# Designing a minibinder for a Pedobacter HTH araC/xylS-type protein

The target is an HTH araC/xylS-type domain-containing protein from unclassified Pedobacter.

Target sequence: MVLFKDHDVIGKLMDLIEVHFREQKNPGFYANQLNMTLWRINRLARIYHQKTVYQLVQDRIHREAELLLRTTLMTAKEIAFEVGVCDPAYFSNCFKRVTGLTPLKYREKTCSSFLTRPSAKGFRP

Starting binder: GLRAFRRLVRRLLARAGLTFLSPEELRELEEPLVQYYVEALAAGDDDEPTPDDVAGLVISYAAERAAENGGSFDPERVERVAEELVAEARAE

Structure prediction before any mutation:
């Protein structure tokens, strides 16, 4: 029964994305791994996540980039390499398209928000 | 149909602002996109591709080329042109 298997397929897709997002950006790879046409897996992805396979992969890349910006001192170039984007300028442009901020400004804003947060004990002149 | 889809792909590649790619490289993108549609027809998939389906593939291939060659392009333009071309086809 193909309809009852659709939920399992989406789970497998998300698992494949988690394993492969750094090296496999082409949605056709994911479709091939699932032995499905790209158009059918995109239909299912839209039903369950309101996104195409391509968009889901980009979301995972973006979440990793945000995490690395918040939790490491890696440069934008190093982060781009880590998430599998060879061109740092392309990475930075894509990051800015999604967040409205360059990677540097995103890190500054998240650190600035943390640093400007009132503490219970520390008022500053 | 297939002929209409191939025309959509050609128009998208021509209008998407992928100027860092040679004409040969653009033609190389066309055939894999058309093949995905052919495979769907052969599998009996009755859904028509959406603008997002086509745009995602184009962006993925263009991004790989940009990463290799140091070029750049605007993924939002690819998405916008795909939506415009579908809207134009509906008005016909």
């Amino acid at each position: 029964m193909v309809l009852f298997k659709d939920h399992d397929v989406i789970g497998k897709l998300m698992d494949l994305i988690e394993v492969h997002f750094r090296e496999q950006k082409n949605p056709g790879f994911y479709a091939n791994q699932l032995n499905m046409t790209l158009w059918r897996i995109n239909r299912l992805a839209r039903i369950y996540h309101q996104k195409t396979v391509y968009q889901l992969v980009q979301d995972r890349i973006h979440r990793e980039a945000e995490l690395l910006l918040r939790t490491t001192l890696m440069t934008a170039k190093e982060i781009a390499f880590e998430v599998g984007v060879c061109d740092p300028a392309y990475f930075s442009n894509c990051f800015k398209r999604v967040t409205g901020l360059t990677p540097l400004k995103y890190r500054e804003k998240t650190c600035s928000s943390f640093l400007t947060r009132p503490s219970a004990k520390g008022f500053r002149p | 149909g297939l002929r209409a889809f191939r025309r959509l792909v050609r128009r998208l590649l021509a209008r998407a602002g992928l100027t860092f790619l040679s004409p040969e490289e653009l033609r190389e993108l066309e055939e894999p996109l058309v093949q995905y549609y052919v495979e769907a027809l052969a599998a009996g998939d009755d859904d028509e591709p959406t603008p997002d389906d086509v745009a995602g593939l184009v962006i993925s291939y263009a991004a790989e080329r940009a990463a290799e060659n140091g070029g750049s392009f605007d993924p939002e333009r690819v998405e916008r042109v795909a939506e415009e071309l579908v809207a134009e086809a509906r008005a016909e």

Every structure here is predicted, and every effect comes from comparing computed interfaces rather than from measurement.

## The face of binder helix 3

Problem: What happens when A63T and E64Y are made together in helix 3 of the starting binder?

Solution: The calculation strongly disfavors the variant. Binder Ala63 only grazes target Tyr90, and Glu64 has no steady partner, yet after the edits the binder cannot be placed reliably. Added bulk may crowd the interface, though either edit could be responsible.

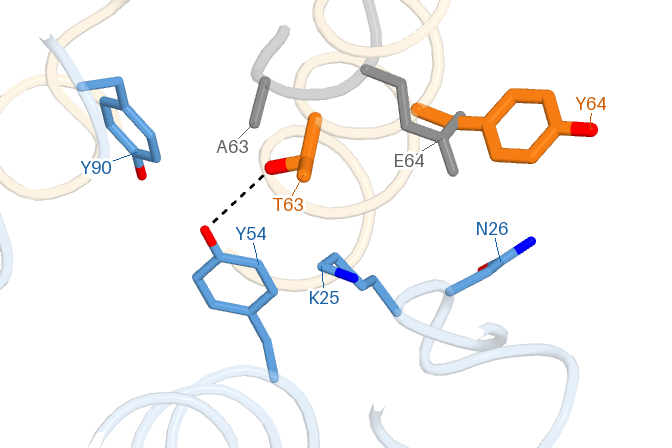
A63T and E64Y near target Lys25, Asn26, Tyr54 and Tyr90, with old side chains gray, new ones orange and target residues blue. These views use one predicted model apiece and draw its polar contacts as dashes; the description keeps to bonds found in a majority of the models.

Problem: How does I59L, in the same helix, compare with the starting design?

Solution: Predicted binding is stronger, and this variant becomes the incumbent. Both side chains rest against target Tyr54. Leucine branches farther from the backbone and generally suits helices better, so it may fit that aromatic ring more comfortably.

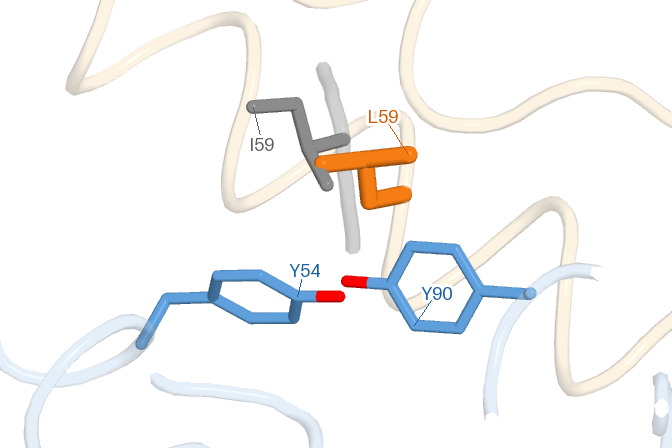
I59L with target Tyr54 and Tyr90.

Problem: What does D53T, earlier in helix 3, do to the incumbent?

Solution: It is expected to reduce affinity sharply. Binder Asp53 lies against target Trp39 and Asn42, hydrogen-bonds to Asn42 and forms a salt bridge with Arg46. With threonine, no dependable binding arrangement emerges, plausibly because a neutral, branched side chain cannot replace the carboxylate.

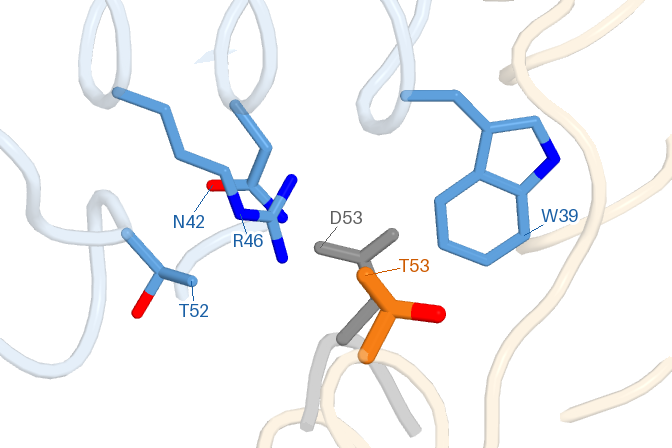
D53T laid onto the earlier pose, with target Trp39, Asn42 and Arg46.

Problem: One helical turn along, what is the effect of G56I?

Solution: Predicted binding is much weaker. Binder Gly56 just brushes target Pro27 and Tyr54, while the isoleucine variant has no trustworthy placement. Glycine probably lets the helix approach closely, leaving little room for a side chain.

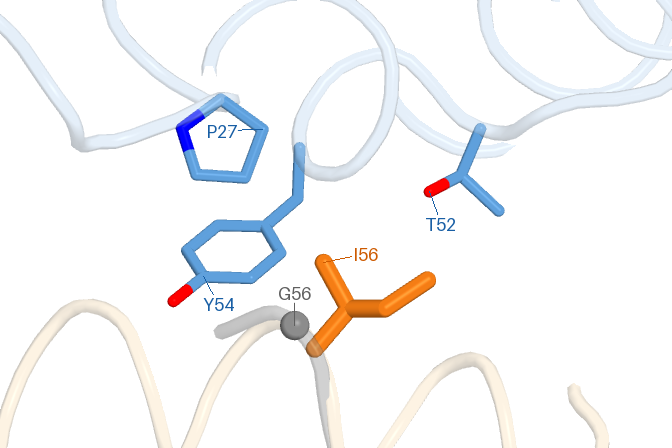
G56I laid onto the earlier pose, with target Pro27, Thr52 and Tyr54.

## The flanks of the interface

Problem: How does the binder respond to L2E, at the start of helix 1?

Solution: The calculation favors it, making it the new incumbent. Neither residue steadily touches the target, but contacts change elsewhere. Binder Tyr36 trades its hydrogen bond to target Asn26 for one to Asn42 and leaves Gly28. Binder Glu39 settles against target Thr37 and hydrogen-bonds to the Trp39 backbone, while binder Phe5 leaves Trp39. Replacing a hydrophobic residue with a polar one may indirectly alter how the helices sit.

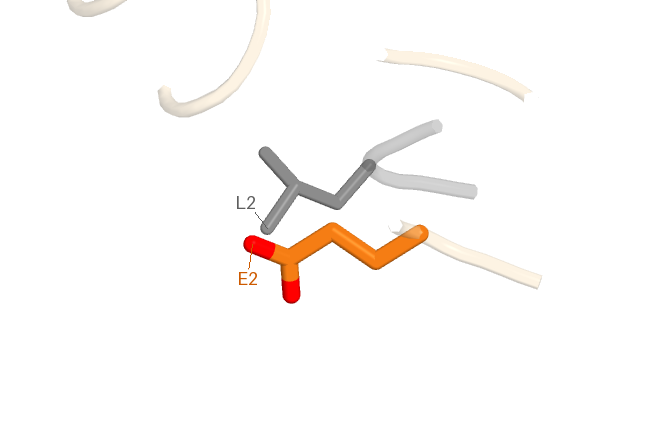
L2E, with no target residue close enough to draw.

Problem: What follows from combining P32Q in helix 2 with V86F in helix 4?

Solution: The pair is expected to enhance affinity, and both edits enter the incumbent. Neither position has a steady target contact before or after. Elsewhere, binder Asp47 gains packing against target Arg43, as does binder Glu76 against Arg97, while binder Glu39 loses its hydrogen bond to the target backbone. Removing a helical proline or adding a larger hydrophobic residue could adjust the fold, but neither edit can be credited alone.

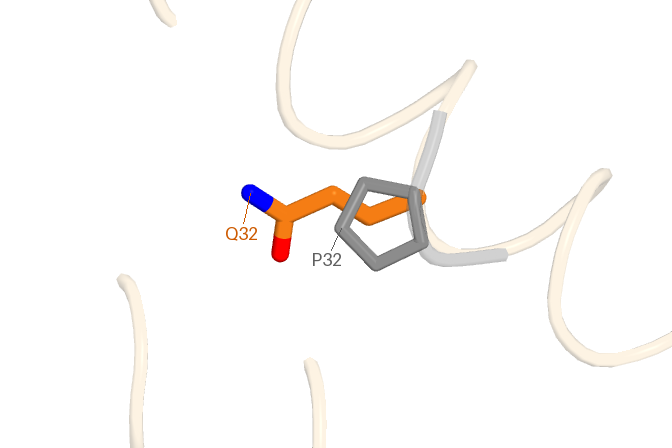
P32Q, with no target residue close enough to draw.

## The loop beside target Arg43 and Arg46

Problem: What comes of D45M with D47E, in the loop between binder helices 2 and 3?

Solution: Predicted binding is weaker. Binder Asp45 hydrogen-bonds to target Trp39 and both packs and forms a salt bridge with Arg43; methionine keeps none of this. Binder Glu47 retains the contact with Trp39 and the salt bridge to Arg46, but loses Arg43. Binder Ala67 also leaves target Cys86. The loop's lost hold on Arg43 is a likely cause.

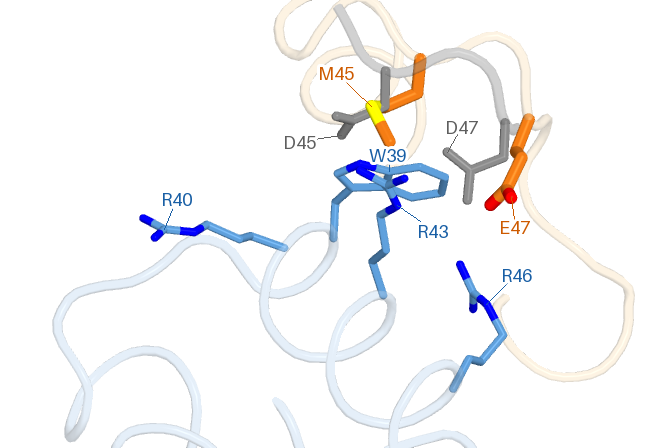
D45M and D47E with target Trp39, Arg43 and Arg46.

Problem: What does D47E do by itself?

Solution: Predicted binding is about the same, so the incumbent stays. Like aspartate, binder Glu47 lies against target Trp39 and Arg43 and pairs with the charge of Arg43, although the salt bridge to Arg46 disappears. Either acid seems to serve, which points to D45M, alone or in combination, as the previous variant's problem.

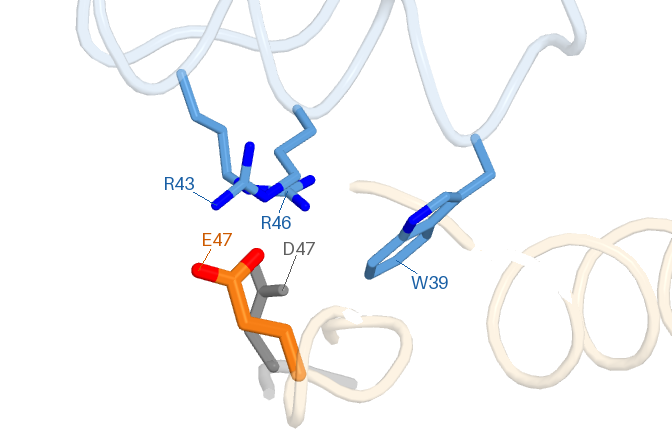
D47E with target Trp39, Arg43 and Arg46.

## Helix 4 and target Arg97

Problem: How does E76I, in binder helix 4, fare?

Solution: Little change in affinity is expected, and the edit is not kept. Glutamate and isoleucine both lean on target Arg97. Arginine has a hydrocarbon stretch as well as a charged tip, so this contact may depend mainly on packing.

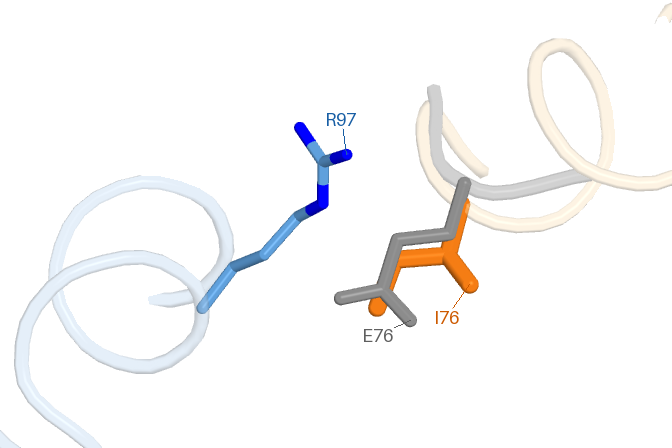
E76I with target Arg97.

Problem: And what about E79Y, a turn farther along?

Solution: The calculation has no clear preference, leaving the incumbent in place. Binder Glu79 forms a salt bridge with target Arg97, whereas tyrosine only skims Tyr54, Gln55 and Arg97. The salt bridge appears dispensable, unless those light contacts make up for it.

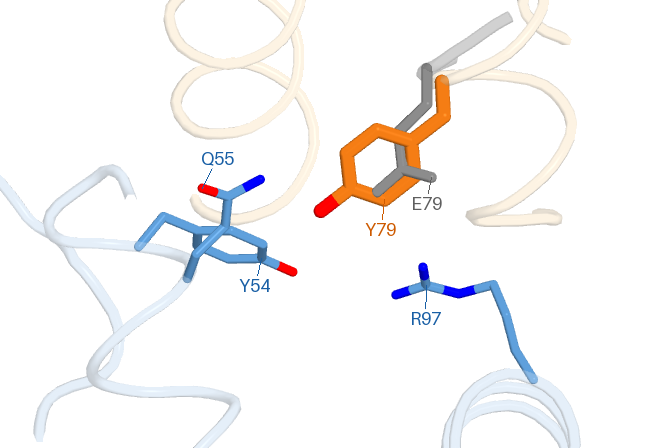
E79Y with target Tyr54, Gln55 and Arg97.

## Along target Thr37, Trp39 and Tyr54

Problem: What results from A43L in helix 2 together with D52N in helix 3?

Solution: The calculation disfavors the pair. Binder Ala43 hardly reaches target Trp39, while leucine packs against Thr37. Binder Asp52 hydrogen-bonds to target Gln55, while asparagine only grazes Thr52 and Gln55.

The binder also shifts. Its Ala40 and Asp45 engage target Thr37 as its Glu39 lets go, and its Tyr36 meets Gly28. The hydrogen bonds from binder Tyr36 to target Asn42 and from binder Asp45 to Trp39 vanish. This looks like a poor exchange, but either edit could drive it.

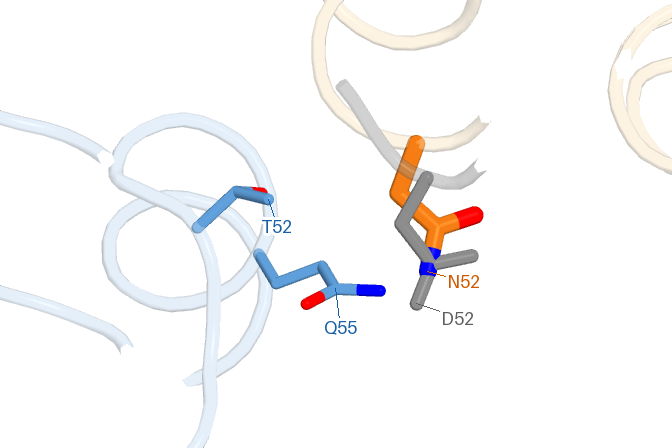
D52N with target Thr52 and Gln55.

Problem: How does A40F in helix 2, paired with E64P in helix 3, compare?

Solution: Predicted binding is essentially unchanged, and neither edit is carried forward. Binder Phe40 rests on target Trp39, as alanine does. Proline gives up the packing and hydrogen bond that binder Glu64 makes with target Asn26 in the incumbent. Meanwhile, binder Glu39 gains hydrogen bonds to the backbone of target Leu38 and Trp39, and binder Thr50 meets Arg46. Gains and losses may cancel.

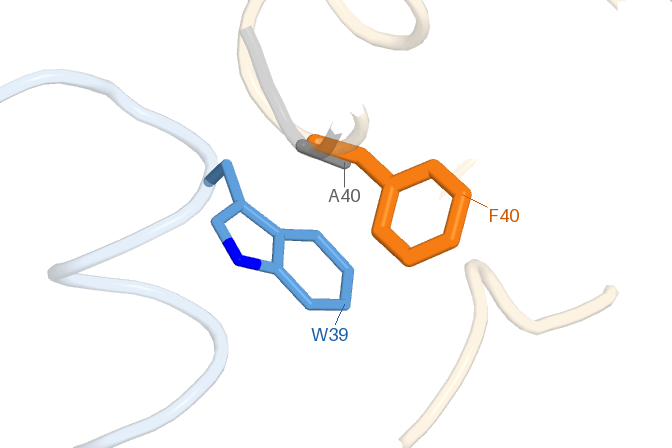
A40F with target Trp39.

Problem: What if A43L is combined with E64K?

Solution: This variant is expected to reduce affinity. Binder Leu43 again packs against target Thr37, and Lys64 loses the contact with target Asn26. As before, binder Ala40 and Asp45 replace Glu39 at target Thr37, while binder Tyr36 moves to Gly28, here leaving both Leu38 and Asn42. Both A43L variants rearrange similarly, which casts suspicion on the leucine without isolating its effect.

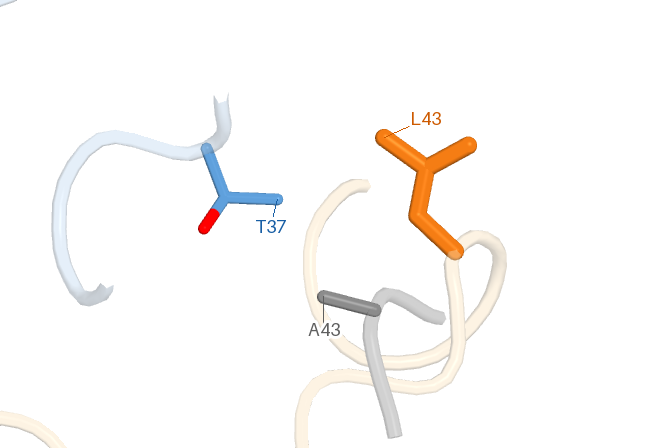
A43L beside target Thr37, with the old binder laid onto the new pose.

Problem: What is the effect of L59I in helix 3 with E79R in helix 4?

Solution: Predicted binding is far weaker. Binder Ile59 still touches target Tyr54, but Arg79 replaces the salt bridge to target Arg97 with a nearby positive charge. Binder Asp47 stops packing against target Arg43 and binder Asp52 loses its bond to Gln55, although binder Glu39 gains one to the Trp39 backbone. Charge repulsion and the reversal of the favored I59L probably both contribute.

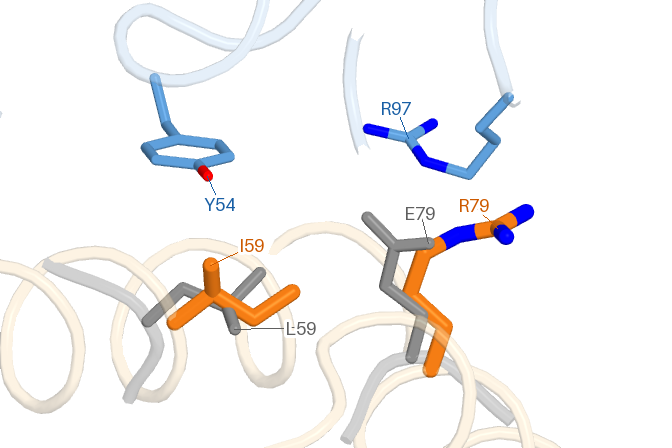
L59I and E79R with target Tyr54 and Arg97.

Problem: Back in helix 1, what does E2R do?

Solution: The calculation is indifferent, so binder Glu2 stays. Neither side chain has a steady target partner. Since opposite charges perform alike, the earlier gain from L2E more plausibly reflects replacing leucine with a polar residue than adding negative charge.

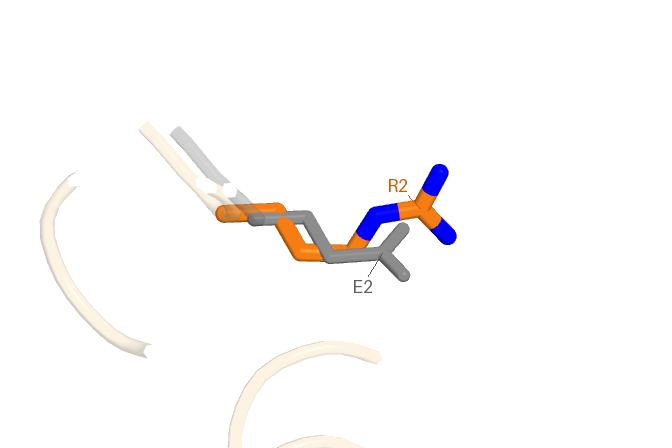
E2R, with no target residue close enough to draw.

Problem: How does E39M in helix 2 fare alongside E79R?

Solution: The combination is disfavored by the calculation. Binder Met39 loses the packing on target Thr37, and Arg79 has no steady partner in place of Arg97. The binder shifts: its Tyr36 leaves target Asn42 for Gly28, its Ala40 meets Thr37, and its Asp45 exchanges the Trp39 hydrogen bond and Arg43 packing for a bond to Thr37. This resembles the A43L variants, so the rearrangement is not specific to that leucine. The two edits' contributions remain unresolved.

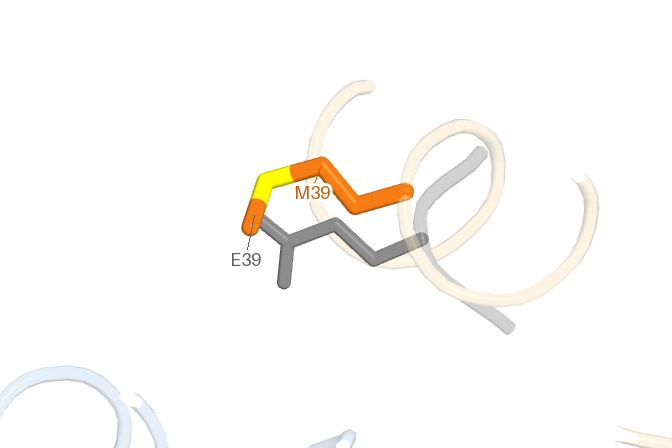
E39M, with the old binder laid onto the new pose and no target residue close enough to draw.

Problem: What does G56V do in helix 3?

Solution: It is expected to reduce affinity greatly. The incumbent's Gly56 lightly touches target Tyr54, and with valine the binder finds no reliable position. As with isoleucine, a branched side chain probably obstructs the close approach of the helix.

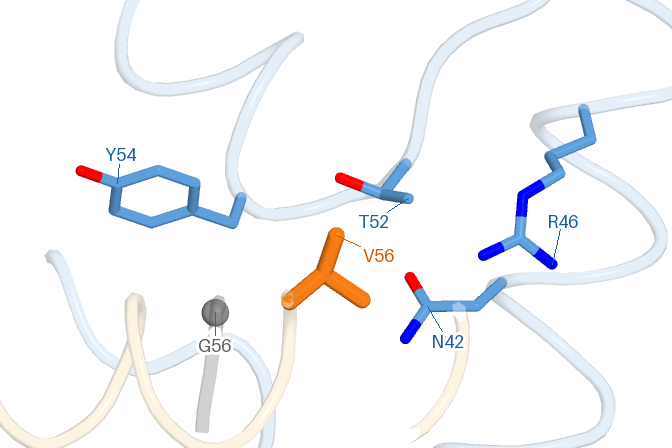
G56V with target Asn42, Arg46, Thr52 and Tyr54.

## The interface as a whole

The best design carries L2E, P32Q, I59L and V86F. Its predicted binding is far stronger than that of the starting design, and its interface is modelled with confidence.

Final binder: GERAFRRLVRRLLARAGLTFLSPEELRELEEQLVQYYVEALAAGDDDEPTPDDVAGLVLSYAAERAAENGGSFDPERVERVAEELFAEARAE

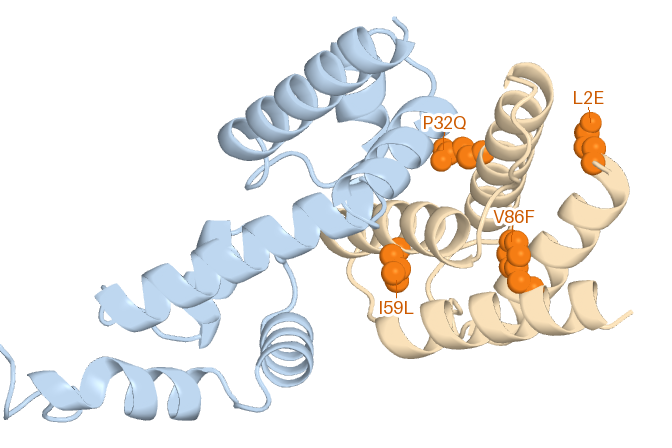
The final complex, with the target pale blue, the binder pale orange and side chains that differ from the start as orange spheres.

The predictions favor acidic binder residues facing target Arg43 and Arg46: Asp45, Asp53 and either aspartate or glutamate at 47. Target Trp39 is surrounded by binder Tyr36, Ala40, Pro49 and the acidic loop. Binder Tyr36 also hydrogen-bonds to target Asn42 and joins Leu57 against Leu38, while binder Glu39 rests on Thr37.

Along binder helix 3, the predictions favor glycine at 56 and leucine over isoleucine at 59, which sits with Ser60 against target Tyr54. Binder Asp52 and Glu64 hydrogen-bond to target Gln55 and Asn26, though the latter bond can be lost in a variant that fares equally well. Binder Ala67 and Pro75 pack against target Cys86 and Tyr90. Near target Arg97, binder position 76 accepts glutamate or isoleucine, and 79 accepts glutamate or tyrosine. Away from the target, the calculation prefers a charged residue to leucine at 2, and Gln32 and Phe86 as a pair.

The clearest things the predictions advise against are branched side chains at binder position 56 and threonine at 53. Met45, Leu43, Arg79 and the Thr63 and Tyr64 pair also warrant caution, although each appears only in variants with two edits.